Scientist: Which surface of the target does this antibody Fv cover?

Colleague: A largely helical patch, with adjoining loops, on an HxlR family transcriptional regulator from the PVC group. The structures are computed rather than measured, as is every judgment that binding rises, falls or holds steady.

Scientist: These are the starting sequences.

Target: MTNQIAAAKSKCPLTDLVDIIGGRWKVLALWRLIDGCKRFTELRRAMPGVTQKMLTQQLRQLEEDGLVTRKIYPQVPPKVEYRLTKTGEELCTLLVTLADWATLHMPALEAGKVTKKRMTETQEVIV

Binder: VH: QVQLQQSGPDVVRPGVSVKISCKGSGYDFTKSTTHWVKQSHAKSLEWIGVIIPRLDLIKYNQKFKGKAAITVDKSSSTAYLELARLTSEDSAIYYCASKFSSLGEYYWGQGTSVTVSS VL: DIVLTQSPATLSVTPGDSVSLSCRASQTIGNNLHWYQQKSHESPRLLIKYATTLDSGIPSRFSGSGSGTDFTLSINSVETEDFGMYFCQQDDPIKITFGAGTKLELK

In silico complex, binder last:
Amino acid sequence: MTNQIAAAKSKCPLTDLVDIIGGRWKVLALWRLIDGCKRFTELRRAMPGVTQKMLTQQLRQLEEDGLVTRKIYPQVPPKVEYRLTKTGEELCTLLVTLADWATLHMPALEAGKVTKKRMTETQEVIV
Amino acid sequence: QVQLQQSGPDVVRPGVSVKISCKGSGYDFTKSTTHWVKQSHAKSLEWIGVIIPRLDLIKYNQKFKGKAAITVDKSSSTAYLELARLTSEDSAIYYCASKFSSLGEYYWGQGTSVTVSS
Amino acid sequence: DIVLTQSPATLSVTPGDSVSLSCRASQTIGNNLHWYQQKSHESPRLLIKYATTLDSGIPSRFSGSGSGTDFTLSINSVETEDFGMYFCQQDDPIKITFGAGTKLELK
Repeated sequence: MTNQIAAAKSKCPLTDLVDIIGGRWKVLALWRLIDGCKRFTELRRAMPGVTQKMLTQQLRQLEEDGLVTRKIYPQVPPKVEYRLTKTGEELCTLLVTLADWATLHMPALEAGKVTKKRMTETQEVIV
Repeated sequence: QVQLQQSGPDVVRPGVSVKISCKGSGYDFTKSTTHWVKQSHAKSLEWIGVIIPRLDLIKYNQKFKGKAAITVDKSSSTAYLELARLTSEDSAIYYCASKFSSLGEYYWGQGTSVTVSS
Repeated sequence: DIVLTQSPATLSVTPGDSVSLSCRASQTIGNNLHWYQQKSHESPRLLIKYATTLDSGIPSRFSGSGSGTDFTLSINSVETEDFGMYFCQQDDPIKITFGAGTKLELK
């Protein structure tokens, strides 16, 4: 397992990136931090459908990967904010470019996907 | 305490450029996100673009590419909107709106009226 | 591209009336919708954030409801100071979108 994963990493660094930030919740959390730091509840509110447990897990993983950090303000009650690290900011600039591409192309890609699924289902029934 | 002060109104001739300023105070301007918004006579609000200094990122509404240029001077906490080759359709009130981290809300400048007349 | 459609365009009321203003998004936007009030010759003022949360200092006669694509701003017992324009705004970290607005005016 480890040796096979290492070989894949050396072949294409984008697969390593996808392994780190893969999943809609990690990408969406990064996205929502682009315009500034947020408290946990503010971030969850900006991410409809995410559970508290899932967001906690995603933020810990993003912290461990060095893309997000938390800042704790010593007050009562403690104020905790999440923000992008410098590395996270650099990644998010690239994600904005990718989002622009997605905005331009995803309608056509999704339309083709629906047509292909309909055709596949029709062929499966015949065959 | 958070305040956005915009430059005063301009009356200009067609074909000229205008540069509107938006000075922020009471927050760390370099950690904010600043938008520019056009409000034409009909009361509609149109997004022009955004500058996010932390990301060194500027984005424009496609409608305003070639018309608008957004810049920032971090040392003076001032954002700028330059409008080129003005026509009567550019006559509007222009707002800056900034969002800084922990409040999660936009603070608006007072607006700058631009009038393009012959 | 997300389009916000506000209705009605104009709402004529007498002070004391209760009213509802509608905003419909062309795609689901979850709770990422905000409501603004704008009086003549003033900057927009935030009323409701994230569809339902009243901003600080906003009178309790204002309330917001809805999620996904259908959102409502309600004003219980309109006061004379409430006349003006009301905009919904879809929030995105790098792009914001506005509805065309609803004018609330004296009947």

Colleague: H: and L: mark the binder's heavy and light chains, and target residues have no prefix. Numbering runs sequentially along each chain. Each trial alters the template, meaning the best design so far.

Scientist: The first trial is H:Leu103→Asp. Should I worry that it wrecks binding?

Colleague: No, it is predicted to enhance it. The leucine in CDR-H3 has no steady contact, whereas aspartate forms a salt bridge with Arg39. Neighbouring H:Ser102 also settles against Cys37, Lys38 and Arg39. An acid seems to suit this basic loop, and the variant becomes the template.

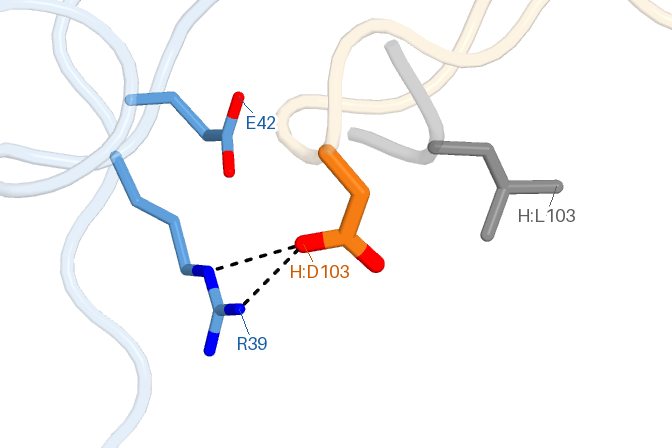
H:Leu103→Asp near Arg39 and Glu42, with the old side chain gray, the new one orange and target residues blue. These views use one predicted model apiece and draw its polar contacts as dashes; the description keeps to bonds found in a majority of the models.

Scientist: Verdict on L:Asp91→Asn?

Colleague: Neutral, by prediction. The CDR-L3 aspartate sits near the similarly charged Asp35, while asparagine only grazes Arg32 and Asp35. Any relief from repulsion may be offset by losses elsewhere, including the hydrogen bond from L:Asn32 to Arg32. The template stays.

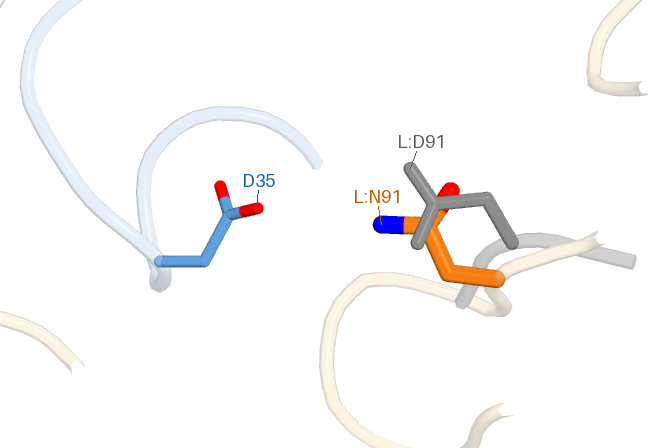
L:Asp91→Asn beside Asp35.

Scientist: Describe the binding consequence of L:Pro93→Val.

Colleague: None predicted. In CDR-L3, proline rests against Trp31, Ile34 and Asp35. Valine keeps those contacts and adds Arg32, so either compact nonpolar residue appears to fit. Proline remains.

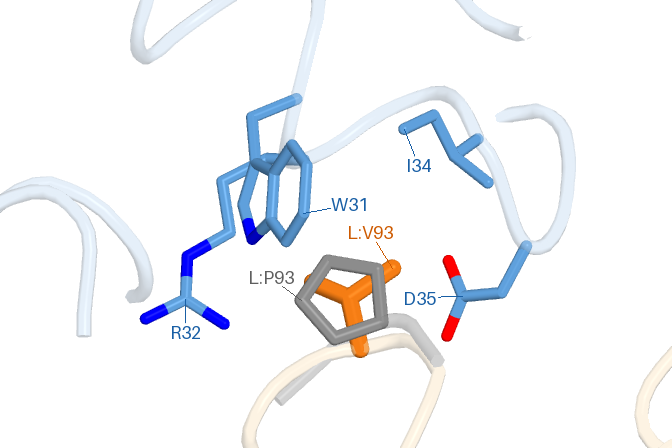
L:Pro93→Val among Trp31, Arg32, Ile34 and Asp35.

Scientist: Is the interaction likely to be reinforced by H:Thr33→Ser with H:Glu105→Lys?

Colleague: No, it is predicted to be undermined. In CDR-H1, serine still touches Asp35 but lacks threonine's hydrogen bond to that backbone. Position 105 in CDR-H3 has no steady contact either way, yet the nearby H:Asp103 bridge to Arg39 disappears. This trial cannot apportion the blame, and both replacements are dropped.

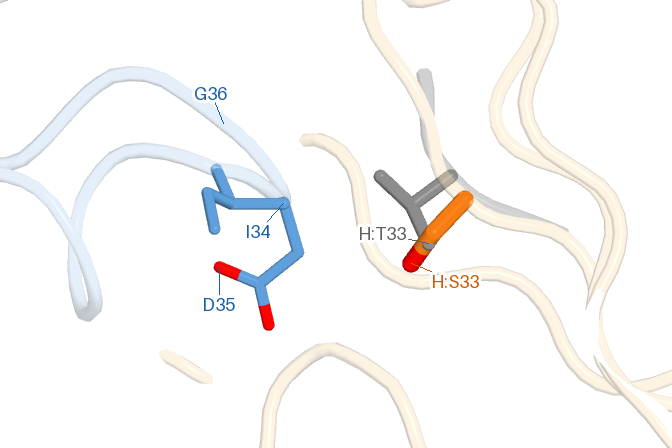
H:Thr33→Ser near Ile34, Asp35 and Gly36.

Scientist: Would H:Asp103→Thr give a stronger or weaker binder?

Colleague: Weaker, in the model. Threonine loses the Arg39 salt bridge and finds no steady partner, and H:Thr33 lets go of Asp35. With leucine and threonine both trailing aspartate, the negative charge probably matters. Aspartate stays.

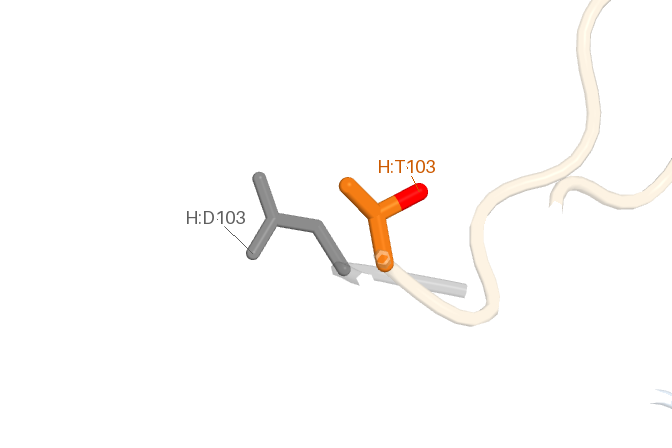
H:Asp103→Thr, with the old binder overlaid on the new pose and no target residue near enough to draw.

Scientist: Does L:Ile29→Val with L:Ile94→Leu reduce the binder's hold?

Colleague: No, the predicted hold is about the same. Neither residue at position 29 in CDR-L1 makes steady contact. In CDR-L3, leucine covers Trp31 and Val96 as isoleucine does, a like-for-like exchange on a hydrophobic patch. The template is unchanged.

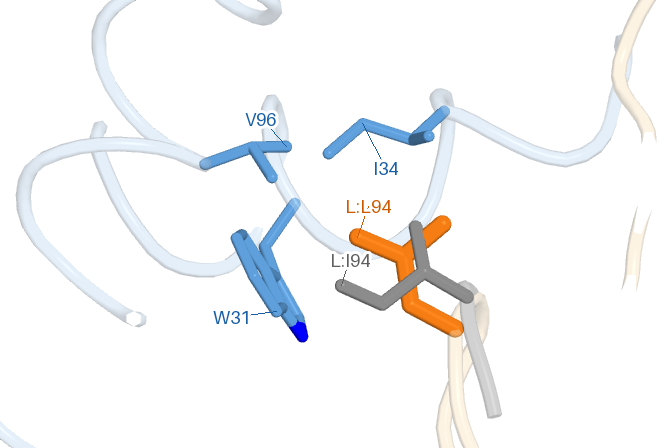
L:Ile94→Leu by Trp31, Ile34 and Val96.

Scientist: I'm worried H:Ser102→Gln might spoil binding. Should I be?

Colleague: Yes, binding is predicted to worsen. This CDR-H3 serine nestles against Cys37, Lys38, Arg39 and Glu81, hydrogen bonding to the last. Glutamine merely brushes Cys37, Tyr73, Lys79 and Glu81, and the bridges from H:Asp103 to Arg39 and L:Lys49 to Glu42 go. The longer side chain probably doesn't fit, so serine stays.

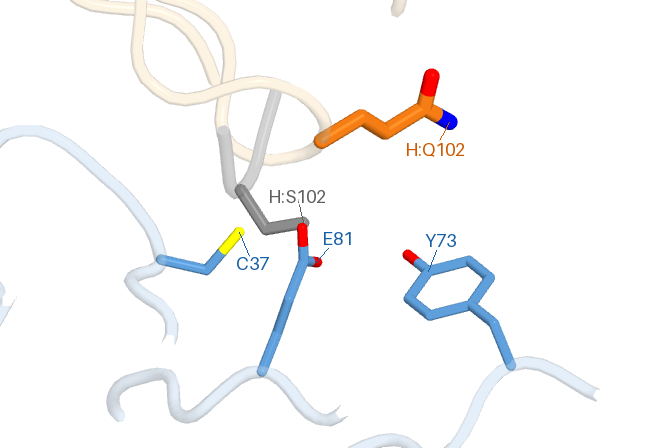
H:Ser102→Gln near Cys37, Tyr73 and Glu81, with the old binder overlaid on the new pose.

Scientist: And the verdict on L:Asn31→Glu with L:Ile94→Leu?

Colleague: Predicted to be beneficial. The CDR-L1 asparagine hydrogen bonds to the Arg45 backbone and touches Pro48. Glutamate lies along Arg45, with a backbone hydrogen bond and a salt bridge. Leucine again covers Trp31 and Val96. Its earlier neutral pairing suggests the new charge matters more, though glutamate is not tested alone. Both replacements enter the template.

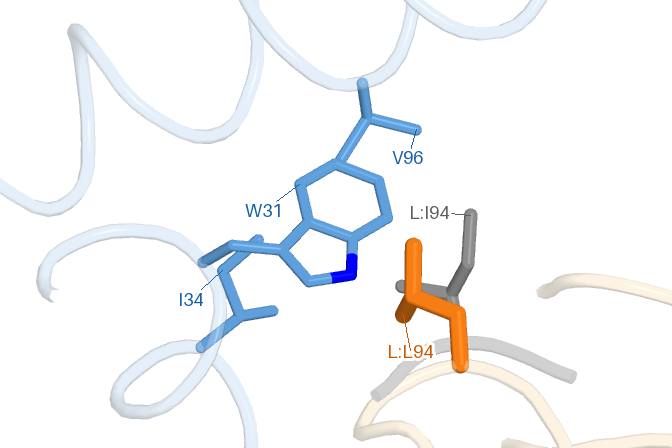
L:Ile94→Leu alongside Trp31, Ile34 and Val96.

Scientist: In brief, what does H:Thr33→Asn with L:Ile29→Tyr do to binding?

Colleague: A predicted decline. Asparagine preserves threonine's contacts with Asp35. Where isoleucine skims Arg45 and Pro48, tyrosine leans on Arg32 and gains a backbone hydrogen bond. Those contacts don't explain the decline, although elsewhere H:Ile52 leaves Ile34 and Asp35, and L:Tyr50 loses its hydrogen bond to Glu42. Neither replacement is kept.

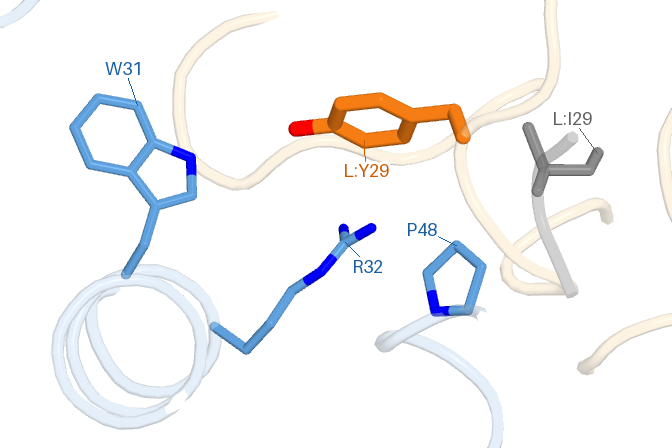
L:Ile29→Tyr near Trp31, Arg32 and Pro48.

Scientist: Is H:Arg54→Phe with L:Thr52→Ile likely to reinforce the interaction?

Colleague: No, the prediction is that they undermine it. The CDR-H2 arginine bridges to Glu89 and hydrogen bonds to the Ile34 backbone, while phenylalanine only rests against Asp35 and Glu89. In CDR-L2, isoleucine forfeits threonine's hydrogen bond to Arg45. Either loss of polar pairing could be responsible, and the template stands.

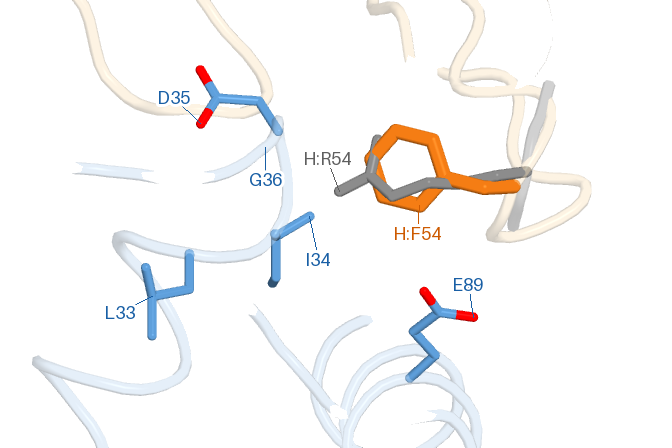
H:Arg54→Phe near Ile34, Asp35 and Glu89.

Scientist: With H:Lys59→Phe and L:Tyr50→Asp, is the binder stronger or weaker?

Colleague: Far weaker, as modelled. In CDR-H2, phenylalanine touches Val96 and Asp100 but cannot replace lysine's salt bridge to Asp100. The CDR-L2 tyrosine lies against Glu42 and Arg45 with hydrogen bonds to both, and aspartate gives that up while placing negative charge near Glu42. Both replacements plausibly hurt, and neither is adopted.

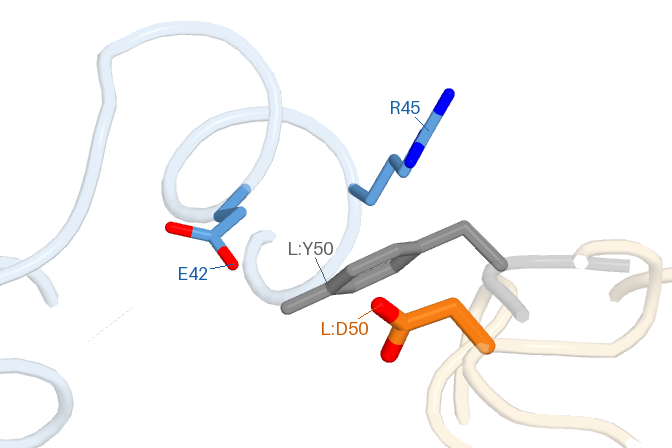
L:Tyr50→Asp near Glu42 and Arg45.

Scientist: Does H:Thr33→Ser alone loosen the hold?

Colleague: No, the computed hold is essentially unaffected, even though serine loses the hydrogen bond and scarcely reaches Asp35. That bond looks dispensable here. It also casts suspicion on H:Glu105→Lys in the earlier pair, although the template has since changed. Threonine stays.

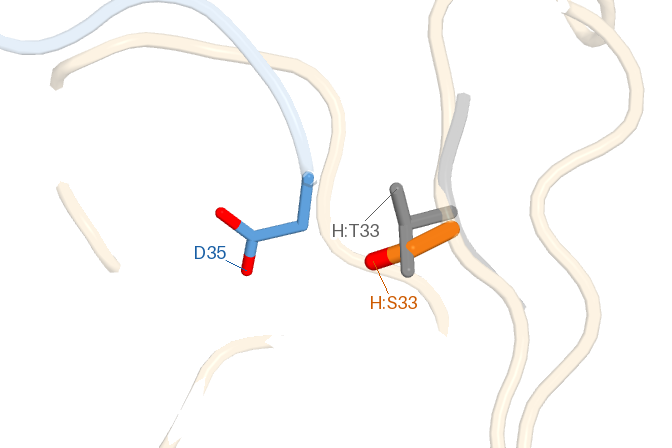
H:Thr33→Ser next to Asp35.

Scientist: Should I worry about H:Gly104→Tyr with L:Asp91→Asn?

Colleague: No, together they are predicted to enhance binding. In CDR-H3, glycine hardly touches Glu42, whereas the tyrosine variant makes a backbone hydrogen bond to it, as does H:Asp103. Asparagine keeps a backbone hydrogen bond to Arg32 and removes the like charge near Asp35, though H:Lys99 loses its bridge to Asp35. Asparagine alone is neutral on an earlier template, so tyrosine may help by reshaping the loop, but their shares are unresolved. Both join the template.

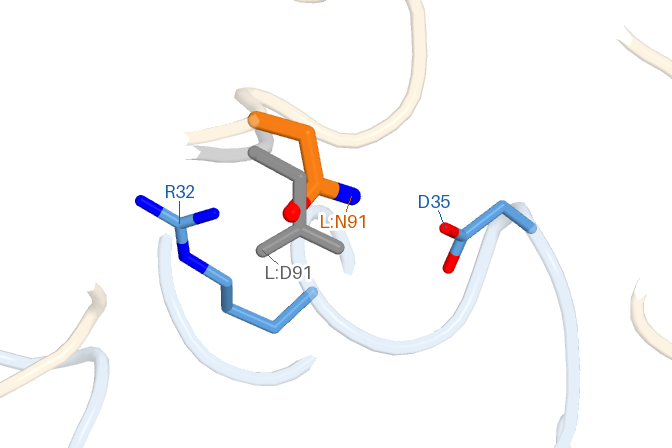
L:Asp91→Asn near Arg32 and Asp35.

Scientist: Your verdict on H:Lys31→Glu with L:Asn32→Asp?

Colleague: Predicted to be neutral. The CDR-H1 lysine has no steady contact, and glutamate bridges to Arg83. In CDR-L1, aspartate retains asparagine's contact with Ala46 and bridges to Arg32. The contacts don't explain the lack of gain; perhaps shedding water costs as much as the pairing returns. Neither is carried forward.

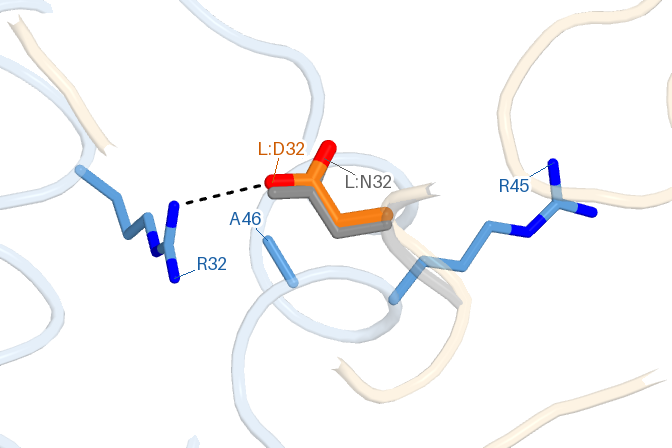
L:Asn32→Asp near Arg32, Arg45 and Ala46.

Scientist: Which design is best overall?

Colleague: The template carrying H:Leu103→Asp, H:Gly104→Tyr, L:Asn31→Glu, L:Asp91→Asn and L:Ile94→Leu. It is predicted to bind far better than the start, with a confidently modelled interface.

Final binder: VH: QVQLQQSGPDVVRPGVSVKISCKGSGYDFTKSTTHWVKQSHAKSLEWIGVIIPRLDLIKYNQKFKGKAAITVDKSSSTAYLELARLTSEDSAIYYCASKFSSDYEYYWGQGTSVTVSS VL: DIVLTQSPATLSVTPGDSVSLSCRASQTIGENLHWYQQKSHESPRLLIKYATTLDSGIPSRFSGSGSGTDFTLSINSVETEDFGMYFCQQNDPLKITFGAGTKLELK

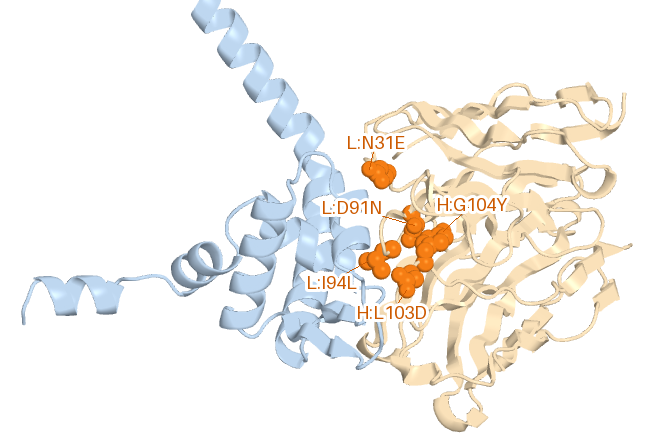
The whole final complex, with the target pale blue, the binder pale orange and side chains that differ from the start as orange spheres.

Scientist: So what does this target want from a binder?

Colleague: The predictions favor an acid at H:103 facing Arg39, beside a small serine at H:102. Those positions have the clearest evidence. Paired replacements also support an acid at L:31 for Arg45, basic residues at H:54 and H:59 for Glu89 and Asp100, and tyrosine at L:50 with threonine at L:52 along the Glu42 and Arg45 helix. Tyrosine at H:104 with neutral asparagine at L:91 is favored as a combination. Around Trp31, Ile34 and Val96, modest nonpolar side chains at L:93 and L:94 suffice.

The predictions argue against lengthening H:102, trading polar partners for hydrophobic ones, or putting an acid at L:50. Extra salt bridges do not automatically help, so preserve the established ones first.